# Antibody variants against a P-II nitrogen regulatory protein

Our target was a nitrogen regulatory protein of the P-II family, from Bacteroidota.

Target sequence (residues named without a prefix): MKMLVITSIKEDLLAVTHILEKAKVPVFSVTDTIGHKSEHNNYVLNNWFASGDAQTSALFFFSFTDDDKAQQALELVKKFNNETPSAFPIRAFIVPVEASSY

Starting antibody Fv (heavy chain H: and light chain L:, each numbered sequentially): VH: EVQLVESGGGLVQPGGSLKLSCAASGFTFSSYYMNWVRQAPGKGLEWVARIYAKLLDYDTYYADSVKDRFTISRDDSKNTAYLQMNNLKTEDTAVYYCARSGVRSKDSFRYWGQGTLVTVSS VL: QTVVTQEPSLTVSPGGTVTLTCGSSTGAIRNLNNVNWVQQKPGQAPRGLIGSTSYRFSGTPARFSGSLLGGKAALTLSGVQPEDEAEYYCLLEIVDSSVFGGGTKLTVL

However plausible they seem, these structures and binding effects were all computed, not measured.

## 1. H:L56K

Let's begin in CDR-H2 with H:L56K, which scored far below the starting design. The leucine had rested against target H18, but the lysine mutant could not be placed reliably on the target. A positive charge near K22 may have been unwelcome, although we had no contacts to test that idea against.

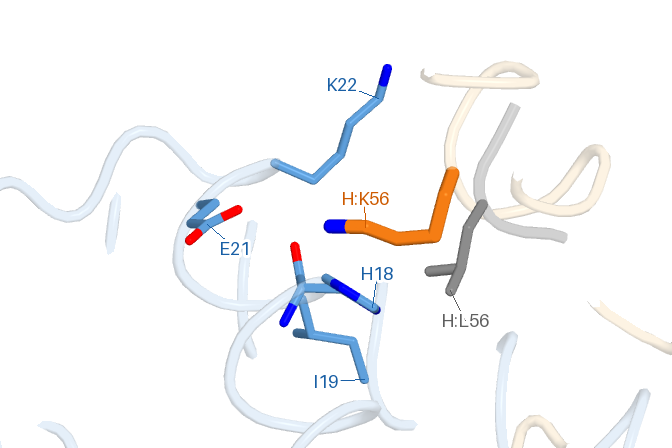
H:L56K near target H18, I19, E21 and K22, with the old side chain gray, the new one orange and target residues blue. These views use one predicted model apiece and draw its polar contacts as dashes; the text counts only contacts that most of the models share.

## 2. L:E93Y

With L:E93Y, in CDR-L3, predicted binding was weaker. Glutamate and tyrosine both lay against target L14, so the contacts did not explain the drop. Perhaps the ring was too bulky for the space.

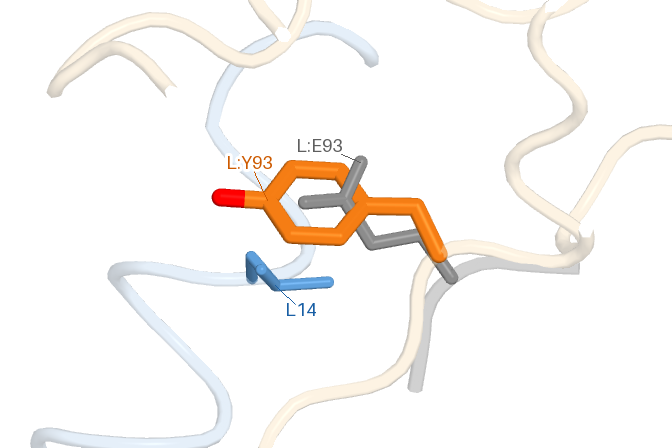
L:E93Y beside target L14.

## 3. H:L56N

Back in CDR-H2, H:L56N scored about level with the start. Asparagine, close to leucine in size, still touched H18, although neighboring H:D57 stopped packing against K22. Apparently this position could tolerate a neutral polar group.

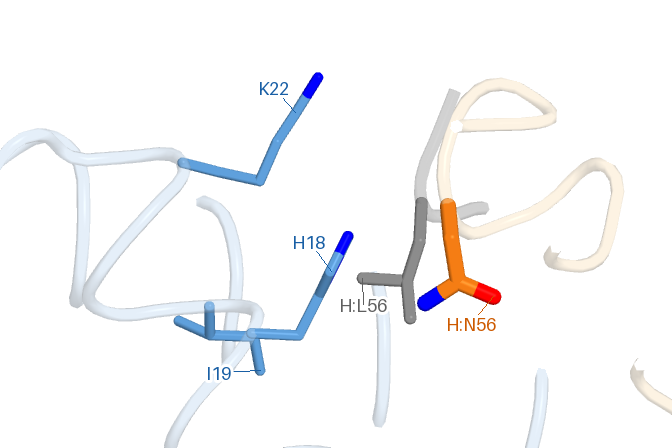
H:L56N with target H18, I19 and K22.

## 4. H:S105T

The CDR-H3 substitution H:S105T left predicted binding essentially unchanged. Serine had packed against E11 and hydrogen-bonded to its backbone. The branched threonine only grazed E11, and H:K106 lost its salt bridge to that residue. You might have expected a penalty, and the contacts did not tell us why none appeared.

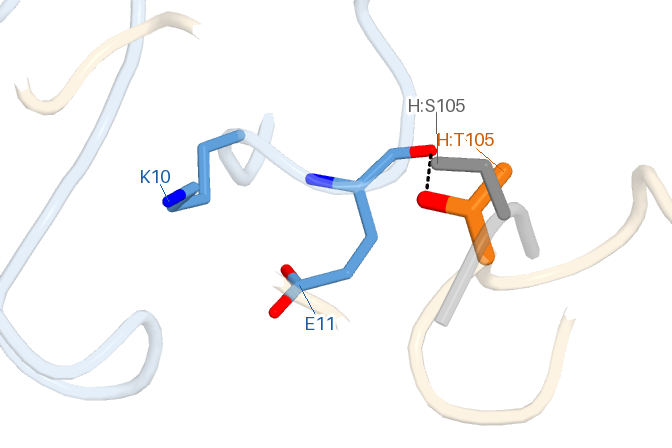
H:S105T near target K10 and E11.

## 5. L:V95F

L:V95F, in CDR-L3, was about as likely to bind as the start, by the model. Valine had covered L14, T17 and H18, while phenylalanine lay farther along the helix, on T17, H18 and E21. Elsewhere, H:Y61 gained contact with H18 and L:N31 a hydrogen bond to S57, but the salt bridge from H:K106 to E11 disappeared. Gains and losses may have canceled.

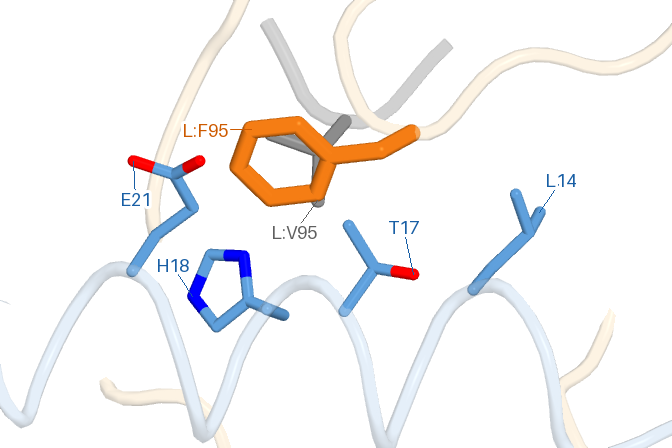
L:V95F alongside target L14, T17, H18 and E21.

## 6. H:K106I

Next came H:K106I in CDR-H3, and the modelled interface held steady. Isoleucine kept lysine's packing against E11 but had no charge for the salt bridge. L:N31 gained contact with K10 and L:L32 with L59, while L:S52 lost its backbone hydrogen bond to K10. Again, that salt bridge looked dispensable.

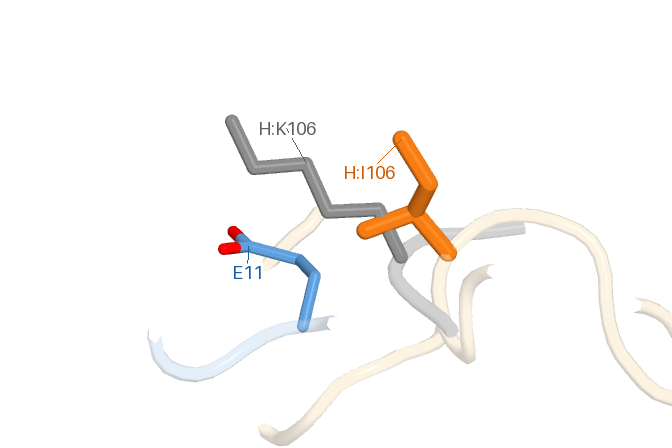
H:K106I next to target E11.

## 7. H:L56F

H:L56F was predicted to bind better and became the current lead. Where leucine had touched only H18, phenylalanine spread across H18, I19 and K22. The broad, uncharged ring probably covered this helix more fully than leucine or asparagine could. The backbone hydrogen bond from L:S52 to K10 was lost along the way.

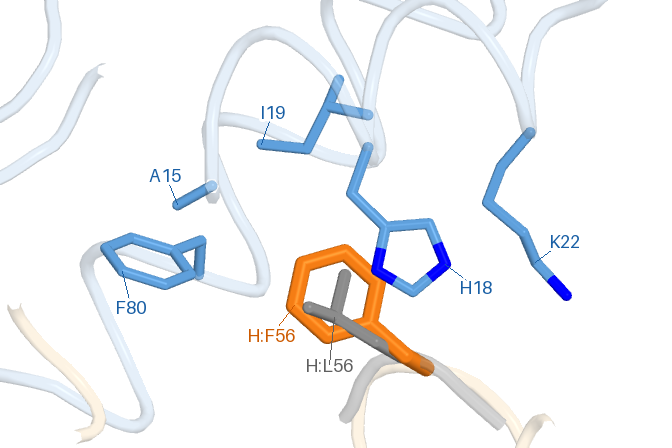
H:L56F among target A15, H18, I19, K22 and F80.

## 8. H:K106R

On that background, H:K106R scored about the same as the current lead. There, lysine packed against E11 without a salt bridge; arginine kept the packing and formed one. So neither removing this charge pair nor adding it had made an evident difference.

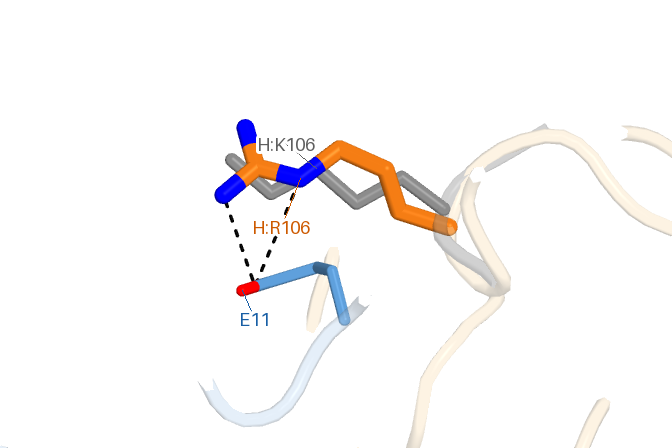
H:K106R beside target E11.

## 9. H:V103P

With H:V103P, in CDR-H3, the modelled interface improved, and proline joined H:F56 in the current lead. It sat against F80 and T84 just as valine had, while H:D59 lost its hydrogen bond to H18. The contacts therefore offered no explanation. Proline restricts the backbone, so it may have steadied the loop in a suitable shape.

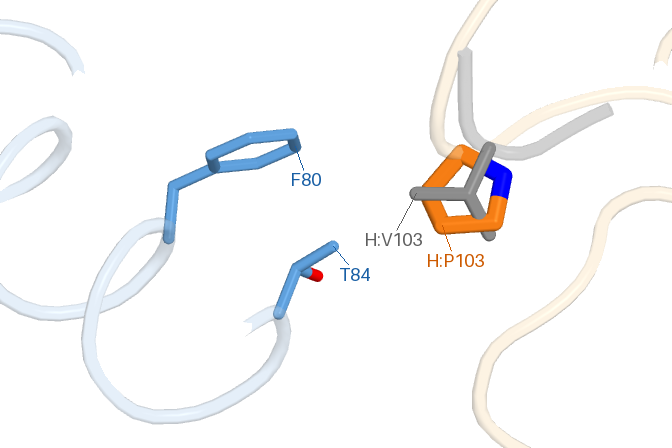
H:V103P with target F80 and T84.

## 10. L:V95S

The L:V95S mutant was less likely to bind, by the model. Serine exchanged valine's packing against T17 and H18 for a hydrogen bond to E21. Recall that phenylalanine had kept that packing and was tolerated. Nonpolar coverage of the helix seemed worth more here than a hydrogen bond that water could also supply.

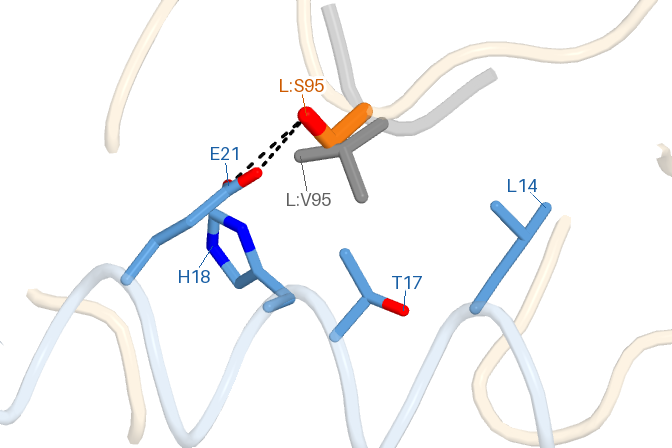
L:V95S near target L14, T17, H18 and E21.

## 11. H:D57Q

Predicted binding hardly moved with H:D57Q in CDR-H2. Aspartate's salt bridge to K22 gave way to a hydrogen bond and packing from the longer, neutral glutamine. H:D59 regained its hydrogen bond to H18, and H:K106 drew away from E11. A polar partner for K22 apparently sufficed at this position.

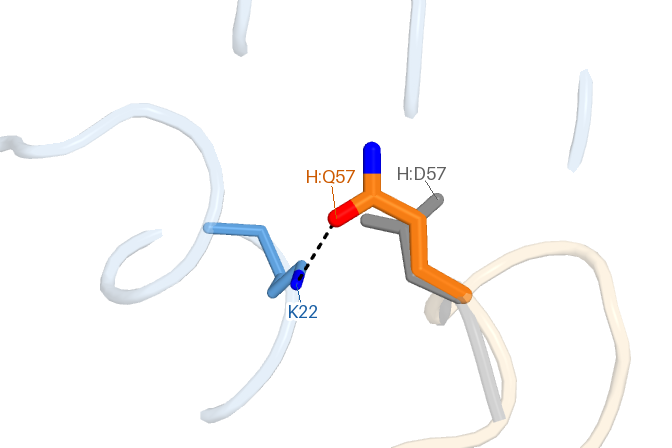
H:D57Q next to target K22.

## 12. L:S52K

In CDR-L2, L:S52K scored below the current lead. Serine had touched E11, whereas lysine reached K10 and L13. Although L:V95 picked up L14 and E21, both L:N31 and L:N33 lost their backbone hydrogen bonds to K10, and L:N34 lost contact with L14. A long, positive side chain may have pushed the target's own lysine out of its place against CDR-L1.

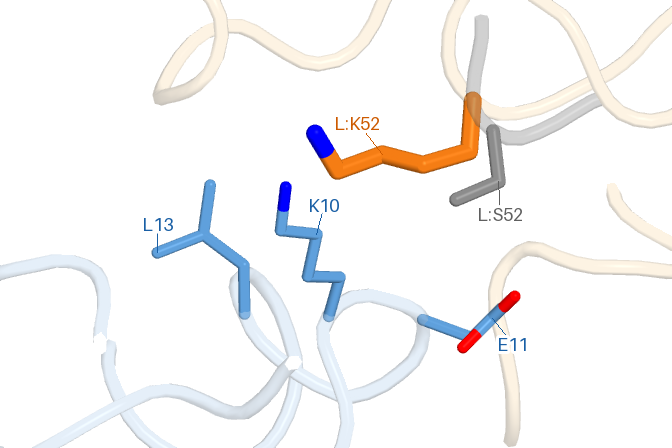
L:S52K with target K10, E11 and L13.

## 13. L:N34Y

After L:N34Y, in CDR-L1, the modelled interface deteriorated. Asparagine had rested on L14; tyrosine instead met K10, E11 and L13 and hydrogen-bonded to the K10 backbone. But consider the surroundings: L:N31 lost its packing and backbone hydrogen bond with K10, and H:S105 its packing against E11. The large ring seemed to make its contacts at its neighbors' expense.

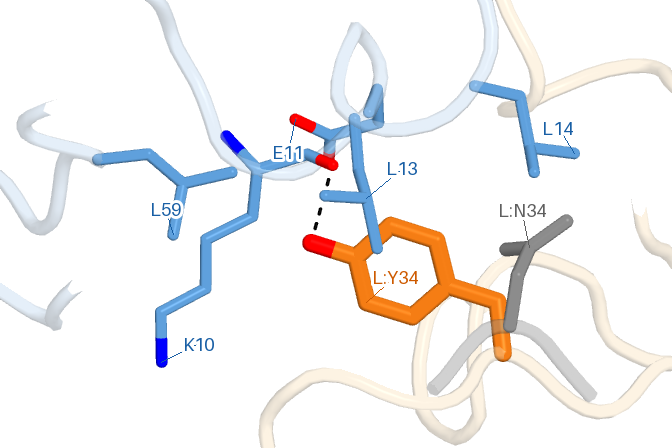
L:N34Y among target K10, E11, L13, L14 and L59.

## 14. H:L55V

H:L55V, in CDR-H2, was predicted to bind about as well as the current lead. Valine retained leucine's contacts with K79 and F80 and added E83. H:F56 exchanged K22 for F80, and H:D59 recovered its hydrogen bond to H18. A smaller hydrophobic side chain evidently could do much the same job.

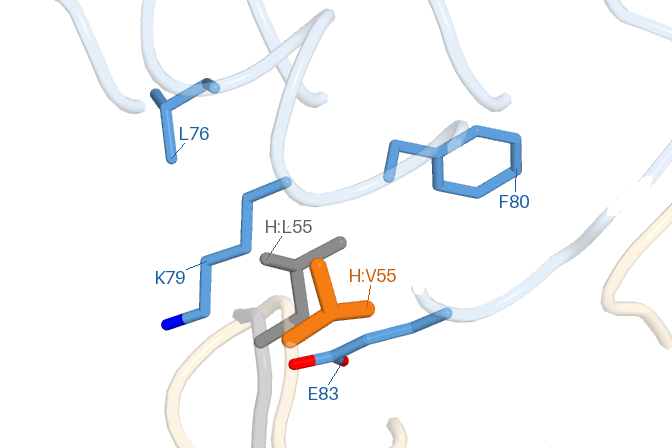
H:L55V alongside target L76, K79, F80 and E83.

## 15. L:L32T

The CDR-L1 substitution L:L32T scored on a par with the current lead. Leucine had touched V30 on a target strand, and threonine touched both V30 and T31. The hydrogen bond from H:D59 to H18 also returned. This spot did not appear to need a large hydrophobic group.

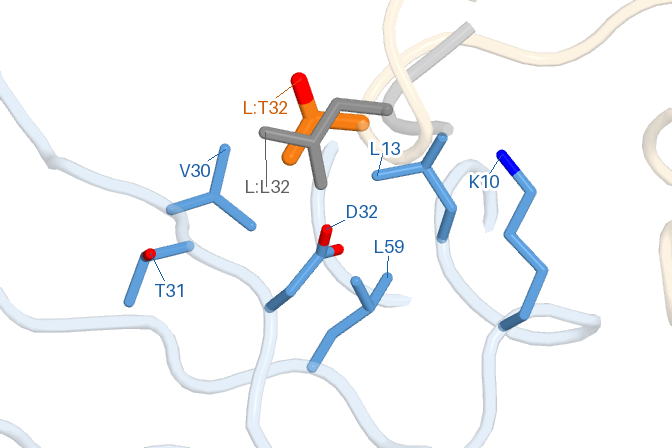
L:L32T near target V30, T31, D32 and L59.

## 16. L:N34I

With L:N34I, predicted binding was stronger, and this mutant became the current lead. Isoleucine kept asparagine's contact with L14 and extended to K10 and L13. L:N31 traded its packing against K10 for a further hydrogen bond to it, and H:D59 gained packing and a hydrogen bond with H18. Unlike tyrosine, a compact aliphatic group could probably settle against these leucines without dislodging K10.

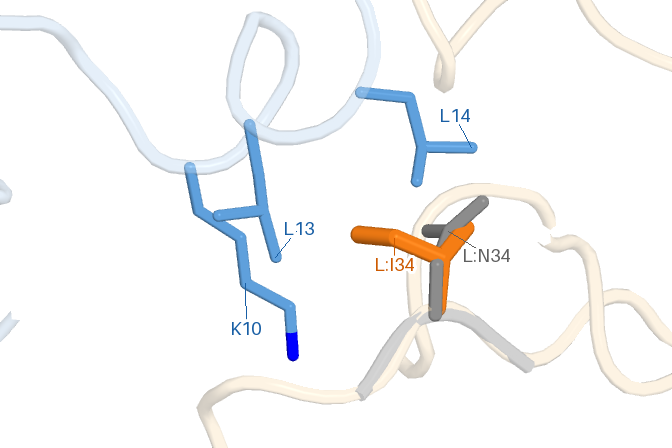
L:N34I with target K10, L13 and L14.

## 17. H:L55N

H:L55N was predicted to bind worse than the current lead. Asparagine gave up leucine's contacts with K79 and F80, packing instead against E83, with a backbone hydrogen bond to that residue and a hydrogen bond to T84. H:F56 reached A15, H:R104 reached E11, and H:D57 formed a salt bridge with K79. However, packing was lost between H:D57 and K22, H:P103 and F80, and H:R104 and T84. Since valine had been tolerated, the likely cost was the hydrophobic cover around F80.

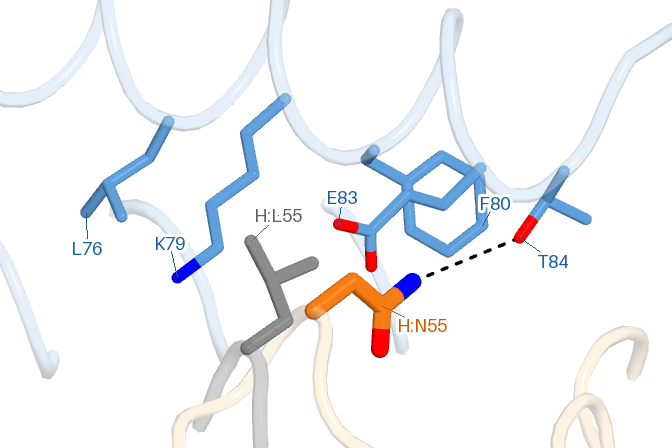
H:L55N among target L76, K79, F80, E83 and T84.

## What the predictions favored

The best design overall combined H:L56F, H:V103P and L:N34I. It scored far above the start, and its interface was predicted with confidence.

Its sequence: VH: EVQLVESGGGLVQPGGSLKLSCAASGFTFSSYYMNWVRQAPGKGLEWVARIYAKLFDYDTYYADSVKDRFTISRDDSKNTAYLQMNNLKTEDTAVYYCARSGPRSKDSFRYWGQGTLVTVSS VL: QTVVTQEPSLTVSPGGTVTLTCGSSTGAIRNLNIVNWVQQKPGQAPRGLIGSTSYRFSGTPARFSGSLLGGKAALTLSGVQPEDEAEYYCLLEIVDSSVFGGGTKLTVL

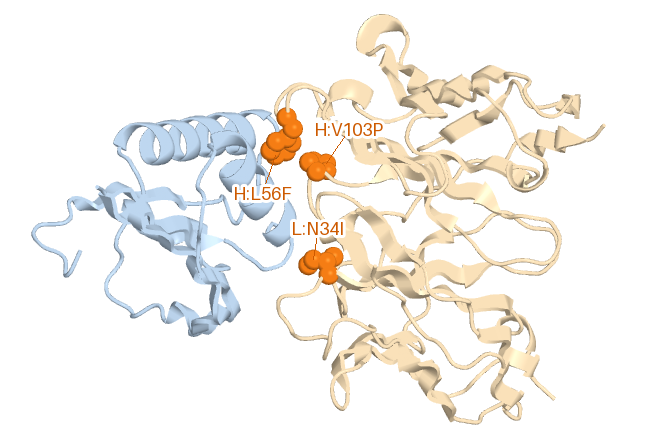
The whole final complex, with the target pale blue, the binder pale orange and the side chains that differ from the start as orange spheres.

So what did this target want? The predictions favored well-fitted nonpolar side chains on its helices: an aromatic ring at H:56 across H18, I19 and K22, proline at H:103 against F80 and T84, and isoleucine at L:34 beside L13 and L14. They also favored keeping leucine or valine at H:55, and valine or phenylalanine at L:95.

Polar contacts surrounded these patches. H:D57 and H:D59 paired with K22, H:R104 paired with D12, and L:N31, L:N33 and L:T53 held K10. Of these, only H:D57 was varied, and it accepted glutamine. H:105, H:106 and L:32 also tolerated the substitutions tried.

Finally, the predictions argued against lysine at H:56 or L:52, tyrosine at L:34 or L:93, and small polar residues at H:55 or L:95. They favored extending hydrophobic contact while leaving the CDR-L1 backbone's hold on K10 intact.